A nanobody against a Helicobacter transport-associated OB type 1 domain-containing protein

We begin with a nanobody that lay against its target's C-terminal strand, with this starting sequence: EVQLLESGGGLVQPGGSLRLSCAASGRTSSLNGIGWFRQAPGKGREFVATIIVILDETYYGDSVKGRFTISRDNSKNTAYLQMNSLRAEDTAVYYCAASSLGIIVPGRASSYNYWGQGTQVTVSS

The target, a transport-associated OB type 1 domain-containing protein from Helicobacter, had this sequence: MNKIEGNLVALDSLLEISRLKVVAGDKVFFVLLLEQSLKDFMQKPLTLSFKENNILVAKKIQGAQNVFKSSILKIEEDTLFMRLSLECKEAKGGKIHALVPKNEELRELKEVDWCVLESEIMVIF

Predicted complex (target, then binder):
Amino acid sequence: MNKIEGNLVALDSLLEISRLKVVAGDKVFFVLLLEQSLKDFMQKPLTLSFKENNILVAKKIQGAQNVFKSSILKIEEDTLFMRLSLECKEAKGGKIHALVPKNEELRELKEVDWCVLESEIMVIF
Amino acid sequence: EVQLLESGGGLVQPGGSLRLSCAASGRTSSLNGIGWFRQAPGKGREFVATIIVILDETYYGDSVKGRFTISRDNSKNTAYLQMNSLRAEDTAVYYCAASSLGIIVPGRASSYNYWGQGTQVTVSS
Repeated sequence: MNKIEGNLVALDSLLEISRLKVVAGDKVFFVLLLEQSLKDFMQKPLTLSFKENNILVAKKIQGAQNVFKSSILKIEEDTLFMRLSLECKEAKGGKIHALVPKNEELRELKEVDWCVLESEIMVIF
Repeated sequence: EVQLLESGGGLVQPGGSLRLSCAASGRTSSLNGIGWFRQAPGKGREFVATIIVILDETYYGDSVKGRFTISRDNSKNTAYLQMNSLRAEDTAVYYCAASSLGIIVPGRASSYNYWGQGTQVTVSS
């Protein structure tokens, strides 16, 4: 599990859906949740958590939210998967981990774009 | 679906200790948090403690901090509540609660979508 601490800086709600804007250091995350009563948590700290296998990694990602550029620190492999350690100063331990299917293109890169869907982020207040 | 089964309730003298257990069964891999609420007769449900499974982080209600400890055993899908220095005001039905939702506000009952049947704890001389 990846862990990033940040603050709730904006909240938009429509019906039963809320979209959170969270600032963590130099990064901005958007989160979609089925929850309404979050106004009391404005400007308050929160924890973002997301699974290593819910991260898209590519040379370039365009047209999405929660897209970030990071240096590849480490690659661990088995028969089917690569586990990338990506530099992220805002994350616990200064890095995030992405578990992806083997991809020869990624082995040659020093930097990648990574992305986590807004609906795949868990929030703990 | 997830089913929760509490055990360990009973009668205890003030200053005594009890340990509650909550065994989870079913689709337990979907759980993000397991915790405890309590309800005394004529009162609303009160937050006791939660462990965020995916982060191994614990949260406590103000009235039980320093006296109660929540823990879990991953191999058994079981959460424990160690209750020390019990007082008369701790008398209540204790409910195990679990969440598979994308947000947990530990003290908010609506963050938990699975509930046990409850176990009685009575603190009396």

All structures and binding effects here were computed, not measured. Numbering runs sequentially along each chain, without an antibody scheme.

The binder's CDR3 made backbone hydrogen bonds with target Val123 and Phe125, resting its side chains against Leu33, Leu38 and Phe41. CDR2 covered target Met1, Lys3 and Ile124, and CDR1 touched Met122. Each trial began from the best design so far, the working design.

Trial 1. I52L altered a CDR2 residue resting on target Ile124. Put simply, the binder was predicted to stick less tightly, and the substitution was dropped. No reliable pose emerged, so a preference for isoleucine's shape was only a guess.

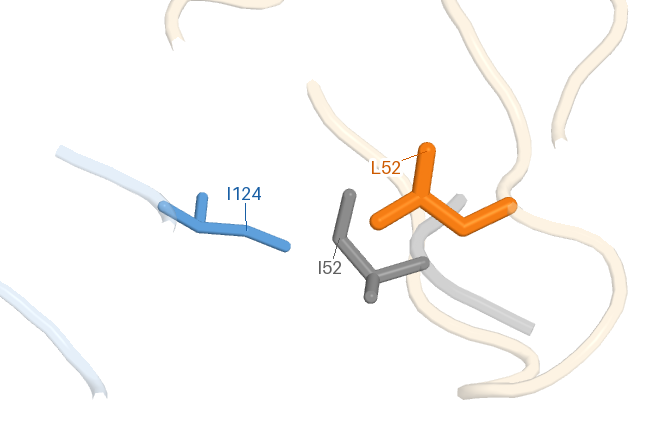
I52L beside target Ile124, with the old side chain gray, the new one orange and the target blue. Each close-up shows one of several predicted models, with close polar atoms joined by dashes; the text goes by what most predictions agree on, which may be fewer bonds.

Trial 2. N32Y, I104V and V105L changed two residues touching target Met122 and a third against Phe41 and Phe125. Binding was evaluated for the trio, which badly hurt the prediction and was discarded. The binder could not be placed reliably, and no single substitution could be blamed.

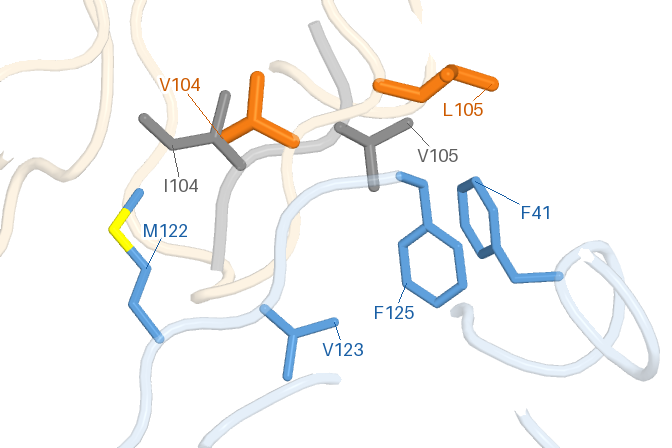
I104V and V105L with target Phe41, Met122, Val123 and Phe125.

Trial 3. I34V, E57D and G102L came together. Binder Ile34 had no lasting contact, Glu57 paired with target Lys3, and Gly102 bonded to target Val123's backbone. For this variant, predicted binding strength grew, and it became the working design. Both interactions survived, and Leu102 added contact with target Met122, although binder Ile54 left that methionine and Ile103 left target Val123. The leucine's added hydrophobic surface may have helped, but it was not tested alone.

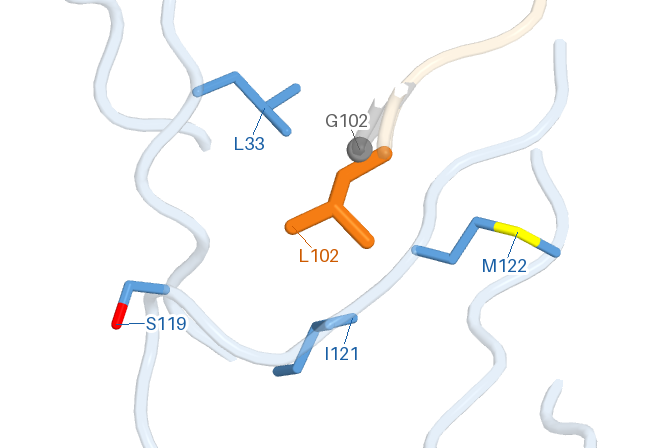
G102L with target Leu33, Ile121 and Met122.

Trial 4. L55N replaced a leucine lying against target Lys3. Afterward, the binder was expected to bind more loosely, so leucine stayed. Asparagine only grazed the lysine, probably being too short and polar to cover its hydrocarbon stem.

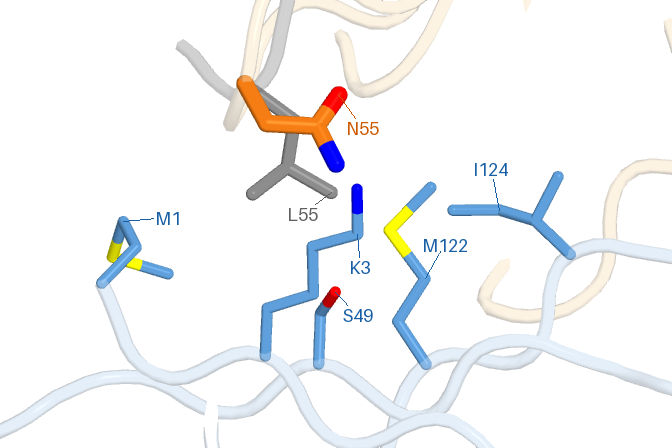
L55N with target Met1, Lys3 and Ser49.

Trial 5. I103T and R108V changed CDR3. Ile103 touched target Leu33, Glu35, Leu38 and Phe125, while Arg108 engaged target Glu35, Phe41 and the Ser37 backbone. Following these substitutions, the modelled complex was far less stable, and both were dropped. No trustworthy pose remained; losing the arginine's salt bridge to Glu35 was one possible cause.

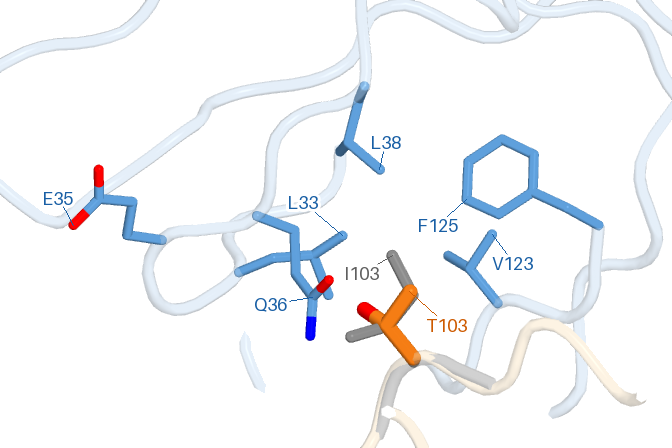
I103T with target Leu33, Glu35, Leu38 and Phe125.

Trial 6. I54D altered a contact with target Met1, and V105I one with Phe41 and Phe125. In short, the binder was predicted to stick more tightly, and both were carried forward. Their partners were unchanged, leaving the gain unexplained, though the larger isoleucine may have fitted the aromatic rings more snugly.

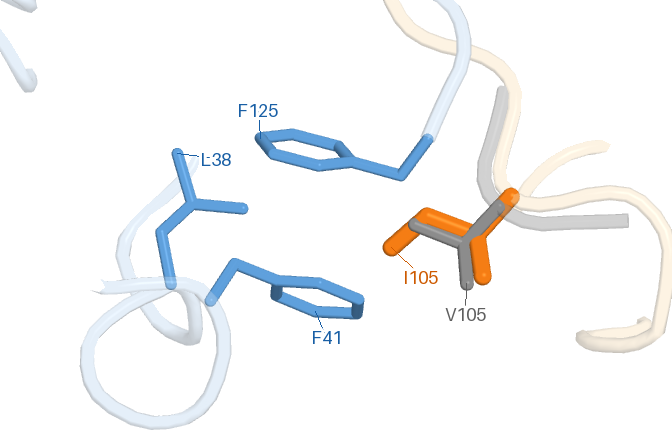
V105I with target Leu38, Phe41 and Phe125.

Trial 7. L102M and I104Y changed the residues bonded to the target strand's backbone, with Leu102 also touching target Met122. When evaluated, the pair hurt computed binding and was set aside. The backbone bonds held, Met102 added target Glu120 and Ile121, and Tyr104 reached target Ile124. These broader contacts did not explain the loss.

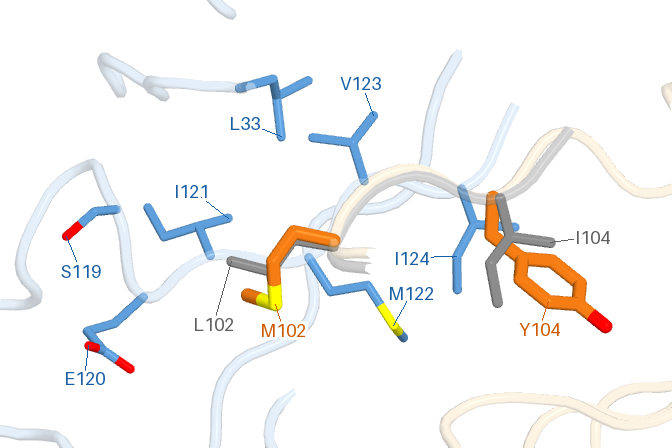
L102M and I104Y along target Ser119 through Ile124.

Trial 8. D54N, L55R and I104L altered two residues on target Met1, the second also on Lys3, and one bonded to the target strand. For this variant, predicted binding strength shrank sharply, and nothing was kept. Leu104 gained target Met122, but Asn54 lost its contact and Arg55 sat beside target Lys3. Repulsion between those positive charges plausibly contributed.

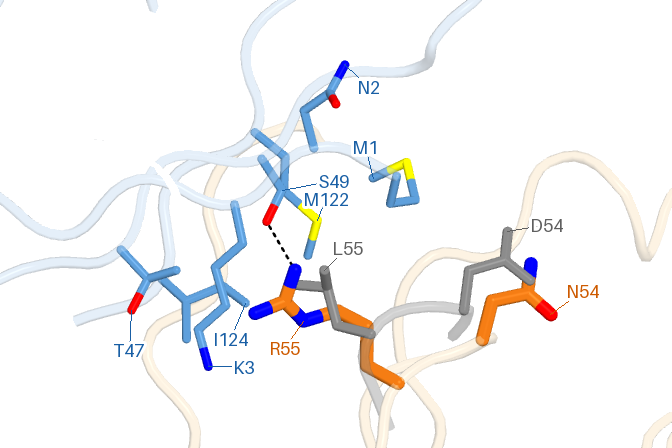
L55R and D54N with target Met1, Lys3 and Ser49.

Trial 9. I103S shortened the side chain lying among target Leu33, Glu35, Leu38 and Phe125. After this substitution, the binder was expected to bind tighter, and serine joined the working design. It still touched Leu33 and Glu35, and now hydrogen-bonded to the glutamate, which apparently outweighed the lost hydrophobic contacts. Threonine also carries a hydroxyl, but had been tried only alongside R108V.

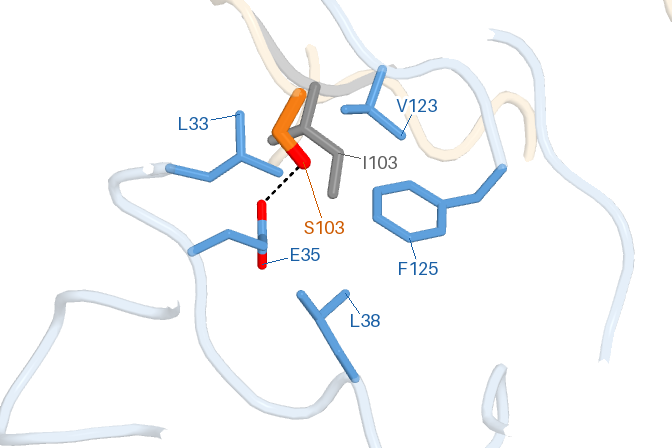
I103S with target Leu33, Glu35, Leu38 and Phe125.

Trial 10. D54G, L102V and R108E changed residues contacting target Met1, Met122 and Glu35, respectively. The resulting complex was computed to be much less stable and was rejected. Gly54 scarcely reached Met1, Val102 kept only its backbone bond, Glu108 had no lasting partner, and Ser103 lost its hydrogen bond. Reversing the charge near target Glu35 was probably part of the cost.

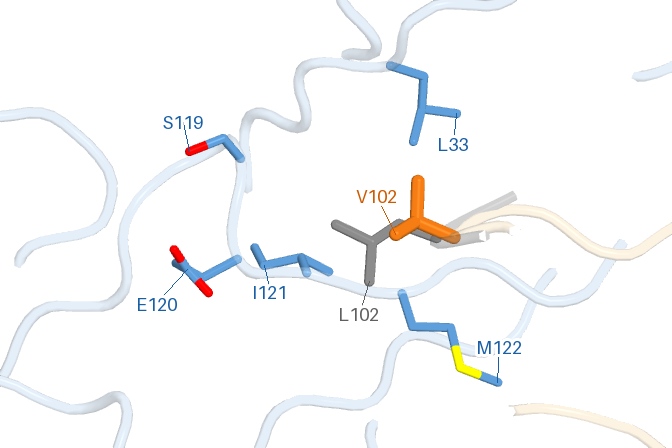
L102V with target Leu33, Ile121 and Met122.

Trial 11. I52Q, D54E and D57Y changed CDR2 residues meeting target Ile124, Met1 and Lys3, respectively; Asp57 also lay near target Glu5. Put simply, the binder was predicted to stick far less tightly, and the working design stood. Without a dependable pose, the loss of a hydrophobic contact and a salt bridge remained a tentative explanation.

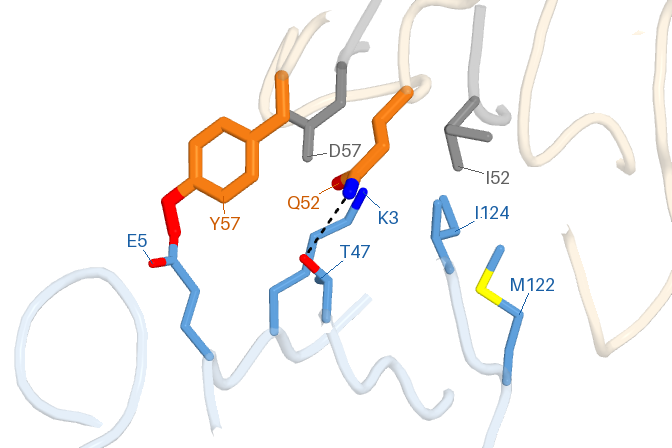
I52Q and D57Y with target Lys3, Glu5 and Ile124.

Trial 12. L101G, L102F and R108N replaced a leucine brushing target Met122, another resting on it, and the arginine paired with target Glu35. On evaluation, the set hurt predicted binding and was dropped. Gly101 remained marginal and Phe102 spread onto target Glu120 and Ile121, but Asn108 held nothing consistently. The added contact may not have repaid the missing salt bridge.

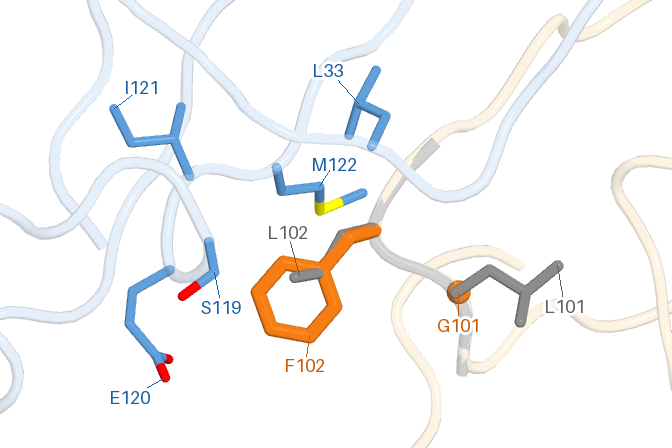
L102F and L101G with target Glu120, Ile121 and Met122.

Trial 13. I105V and R108H altered the contact with target Phe41 and Phe125 and the bridge to Glu35. For this variant, computed binding strength fell steeply, and neither was retained. Val105 kept both rings, but His108 merely skimmed Phe41, and binder Ser103 lost its hydrogen bond. Histidine, shorter and mostly neutral, was presumably a poor partner for the glutamate.

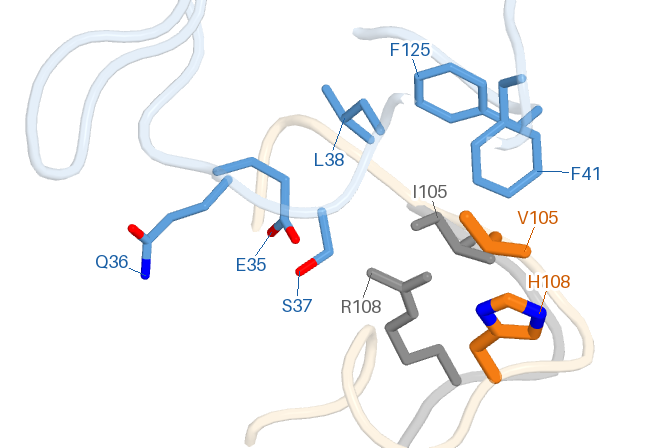
I105V and R108H with target Glu35, Phe41 and Phe125.

Trial 14. G33A and L101R changed a glycine without lasting target contact and the leucine brushing target Met122. Afterward, the binder was expected to bind tighter, and both entered the working design. Arg101 formed a salt bridge with target Glu35 and a hydrogen bond to Leu34's backbone, while binder Ile104 settled onto target Met122 and Ile124. The arginine's bonds offered a likely reason, though Ala33, still off the interface, could have helped indirectly.

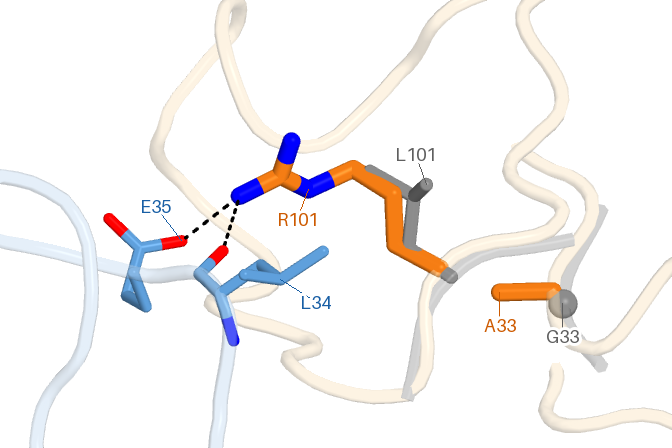
L101R and G33A with target Leu34 and Glu35.

Trial 15. N32D, D54Q and R108E changed residues on target Met122, Met1 and Glu35, the arginine also bonding to the target's Gln36 and Ser37 backbone. Following these substitutions, the modelled complex was far less stable and was discarded. Asp32 and Gln54 kept their partners, but Glu108 disengaged, and binder Arg101 and Ser103 lost their polar bonds. Repulsion from target Glu35 may have unsettled the whole network.

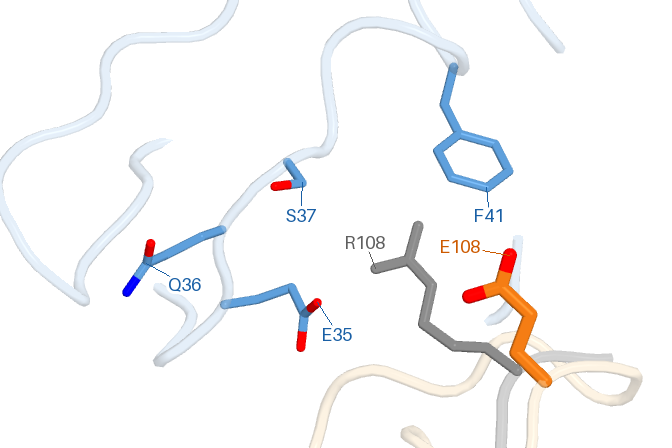
R108E with target Glu35, Gln36, Ser37 and Phe41.

Trial 16. D56G, G107P and A109E replaced residues with no persistent target contact. In short, the binder was predicted to stick more tightly, and all were kept. The new residues made no lasting contact either, so the interface offered no explanation. Glycine can ease a turn and proline can stiffen a loop, so loop shape possibly mattered.

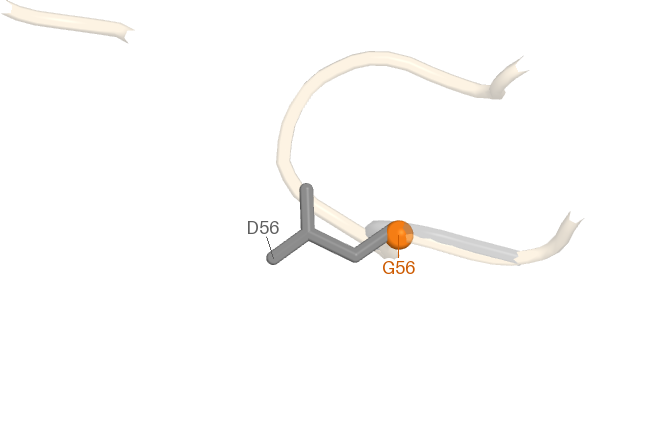
D56G, with no target residue near enough to draw.

Trial 17. R101S and S111Q replaced the arginine holding target Leu34 and Glu35 and a serine with no regular partner. Binding was evaluated for the pair, which hurt the prediction and was not kept. Gln111 hydrogen-bonded to target Glu35, but Ser101 lost contact and binder Pro106 left target Ile124. A neutral hydrogen bond seemingly could not replace the arginine's interactions.

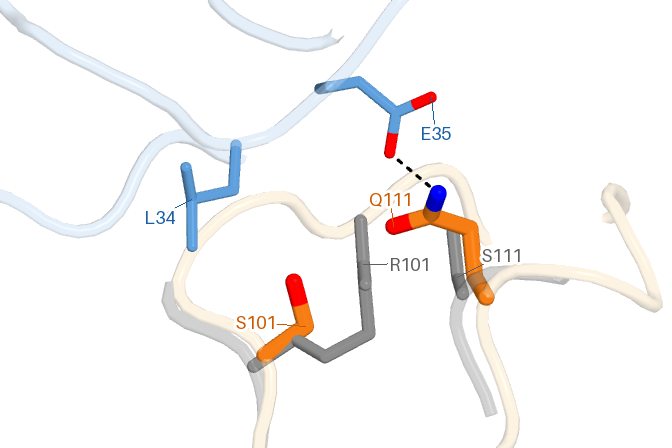
R101S and S111Q with target Leu34 and Glu35.

Trial 18. D57E, L102S and I104P changed the partner of target Lys3 and both residues bonded along the target strand, where they covered Ile121, Met122 and Ile124. For this variant, predicted binding strength shrank greatly, and it was rejected. No credible pose emerged, but proline lacks the amide hydrogen used in strand pairing, making it a reasonable suspect.

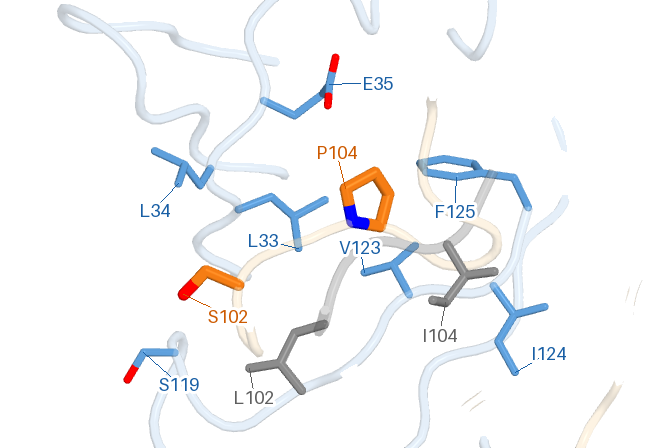
I104P and L102S with target Val123, Ile124 and Phe125.

The best design overall came from trial 16 and was predicted to bind far better than the start, with a confidently modelled interface. It carried G33A, I34V, I54D, D56G, E57D, L101R, G102L, I103S, V105I, G107P and A109E, giving this sequence: EVQLLESGGGLVQPGGSLRLSCAASGRTSSLNAVGWFRQAPGKGREFVATIIVDLGDTYYGDSVKGRFTISRDNSKNTAYLQMNSLRAEDTAVYYCAASSRLSIIPPRESSYNYWGQGTQVTVSS

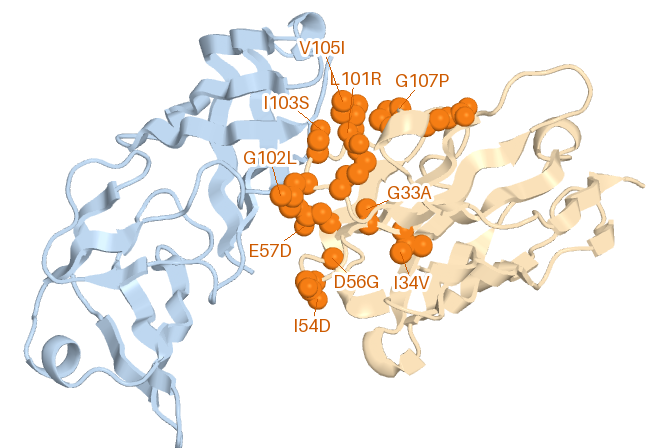
The final complex, with the target pale blue, the binder pale orange and side chains differing from the start as orange spheres.

So what did this target want? The predictions favored a CDR3 paired backbone to backbone with target Val123 and Phe125, carrying aliphatic side chains: Leu102 and Ile104 over target Met122 and its neighbors, and Ile105 against target Phe41 and Phe125. Around target Glu35, they favored positive charge and hydrogen-bond donors, supplied by binder Arg101, Arg108 and the small Ser103. In CDR2, they favored Ile52 on target Ile124, with hydrophobic Leu55 and acidic Asp57 at target Lys3.

The predictions argued directly against leucine at binder position 52 and asparagine at 55. The other warnings came from combined substitutions and were less certain: avoid positive charge beside target Lys3, proline in the paired strand, and the loss of either arginine at target Glu35. Every variant that replaced binder Arg108 was predicted to bind more weakly.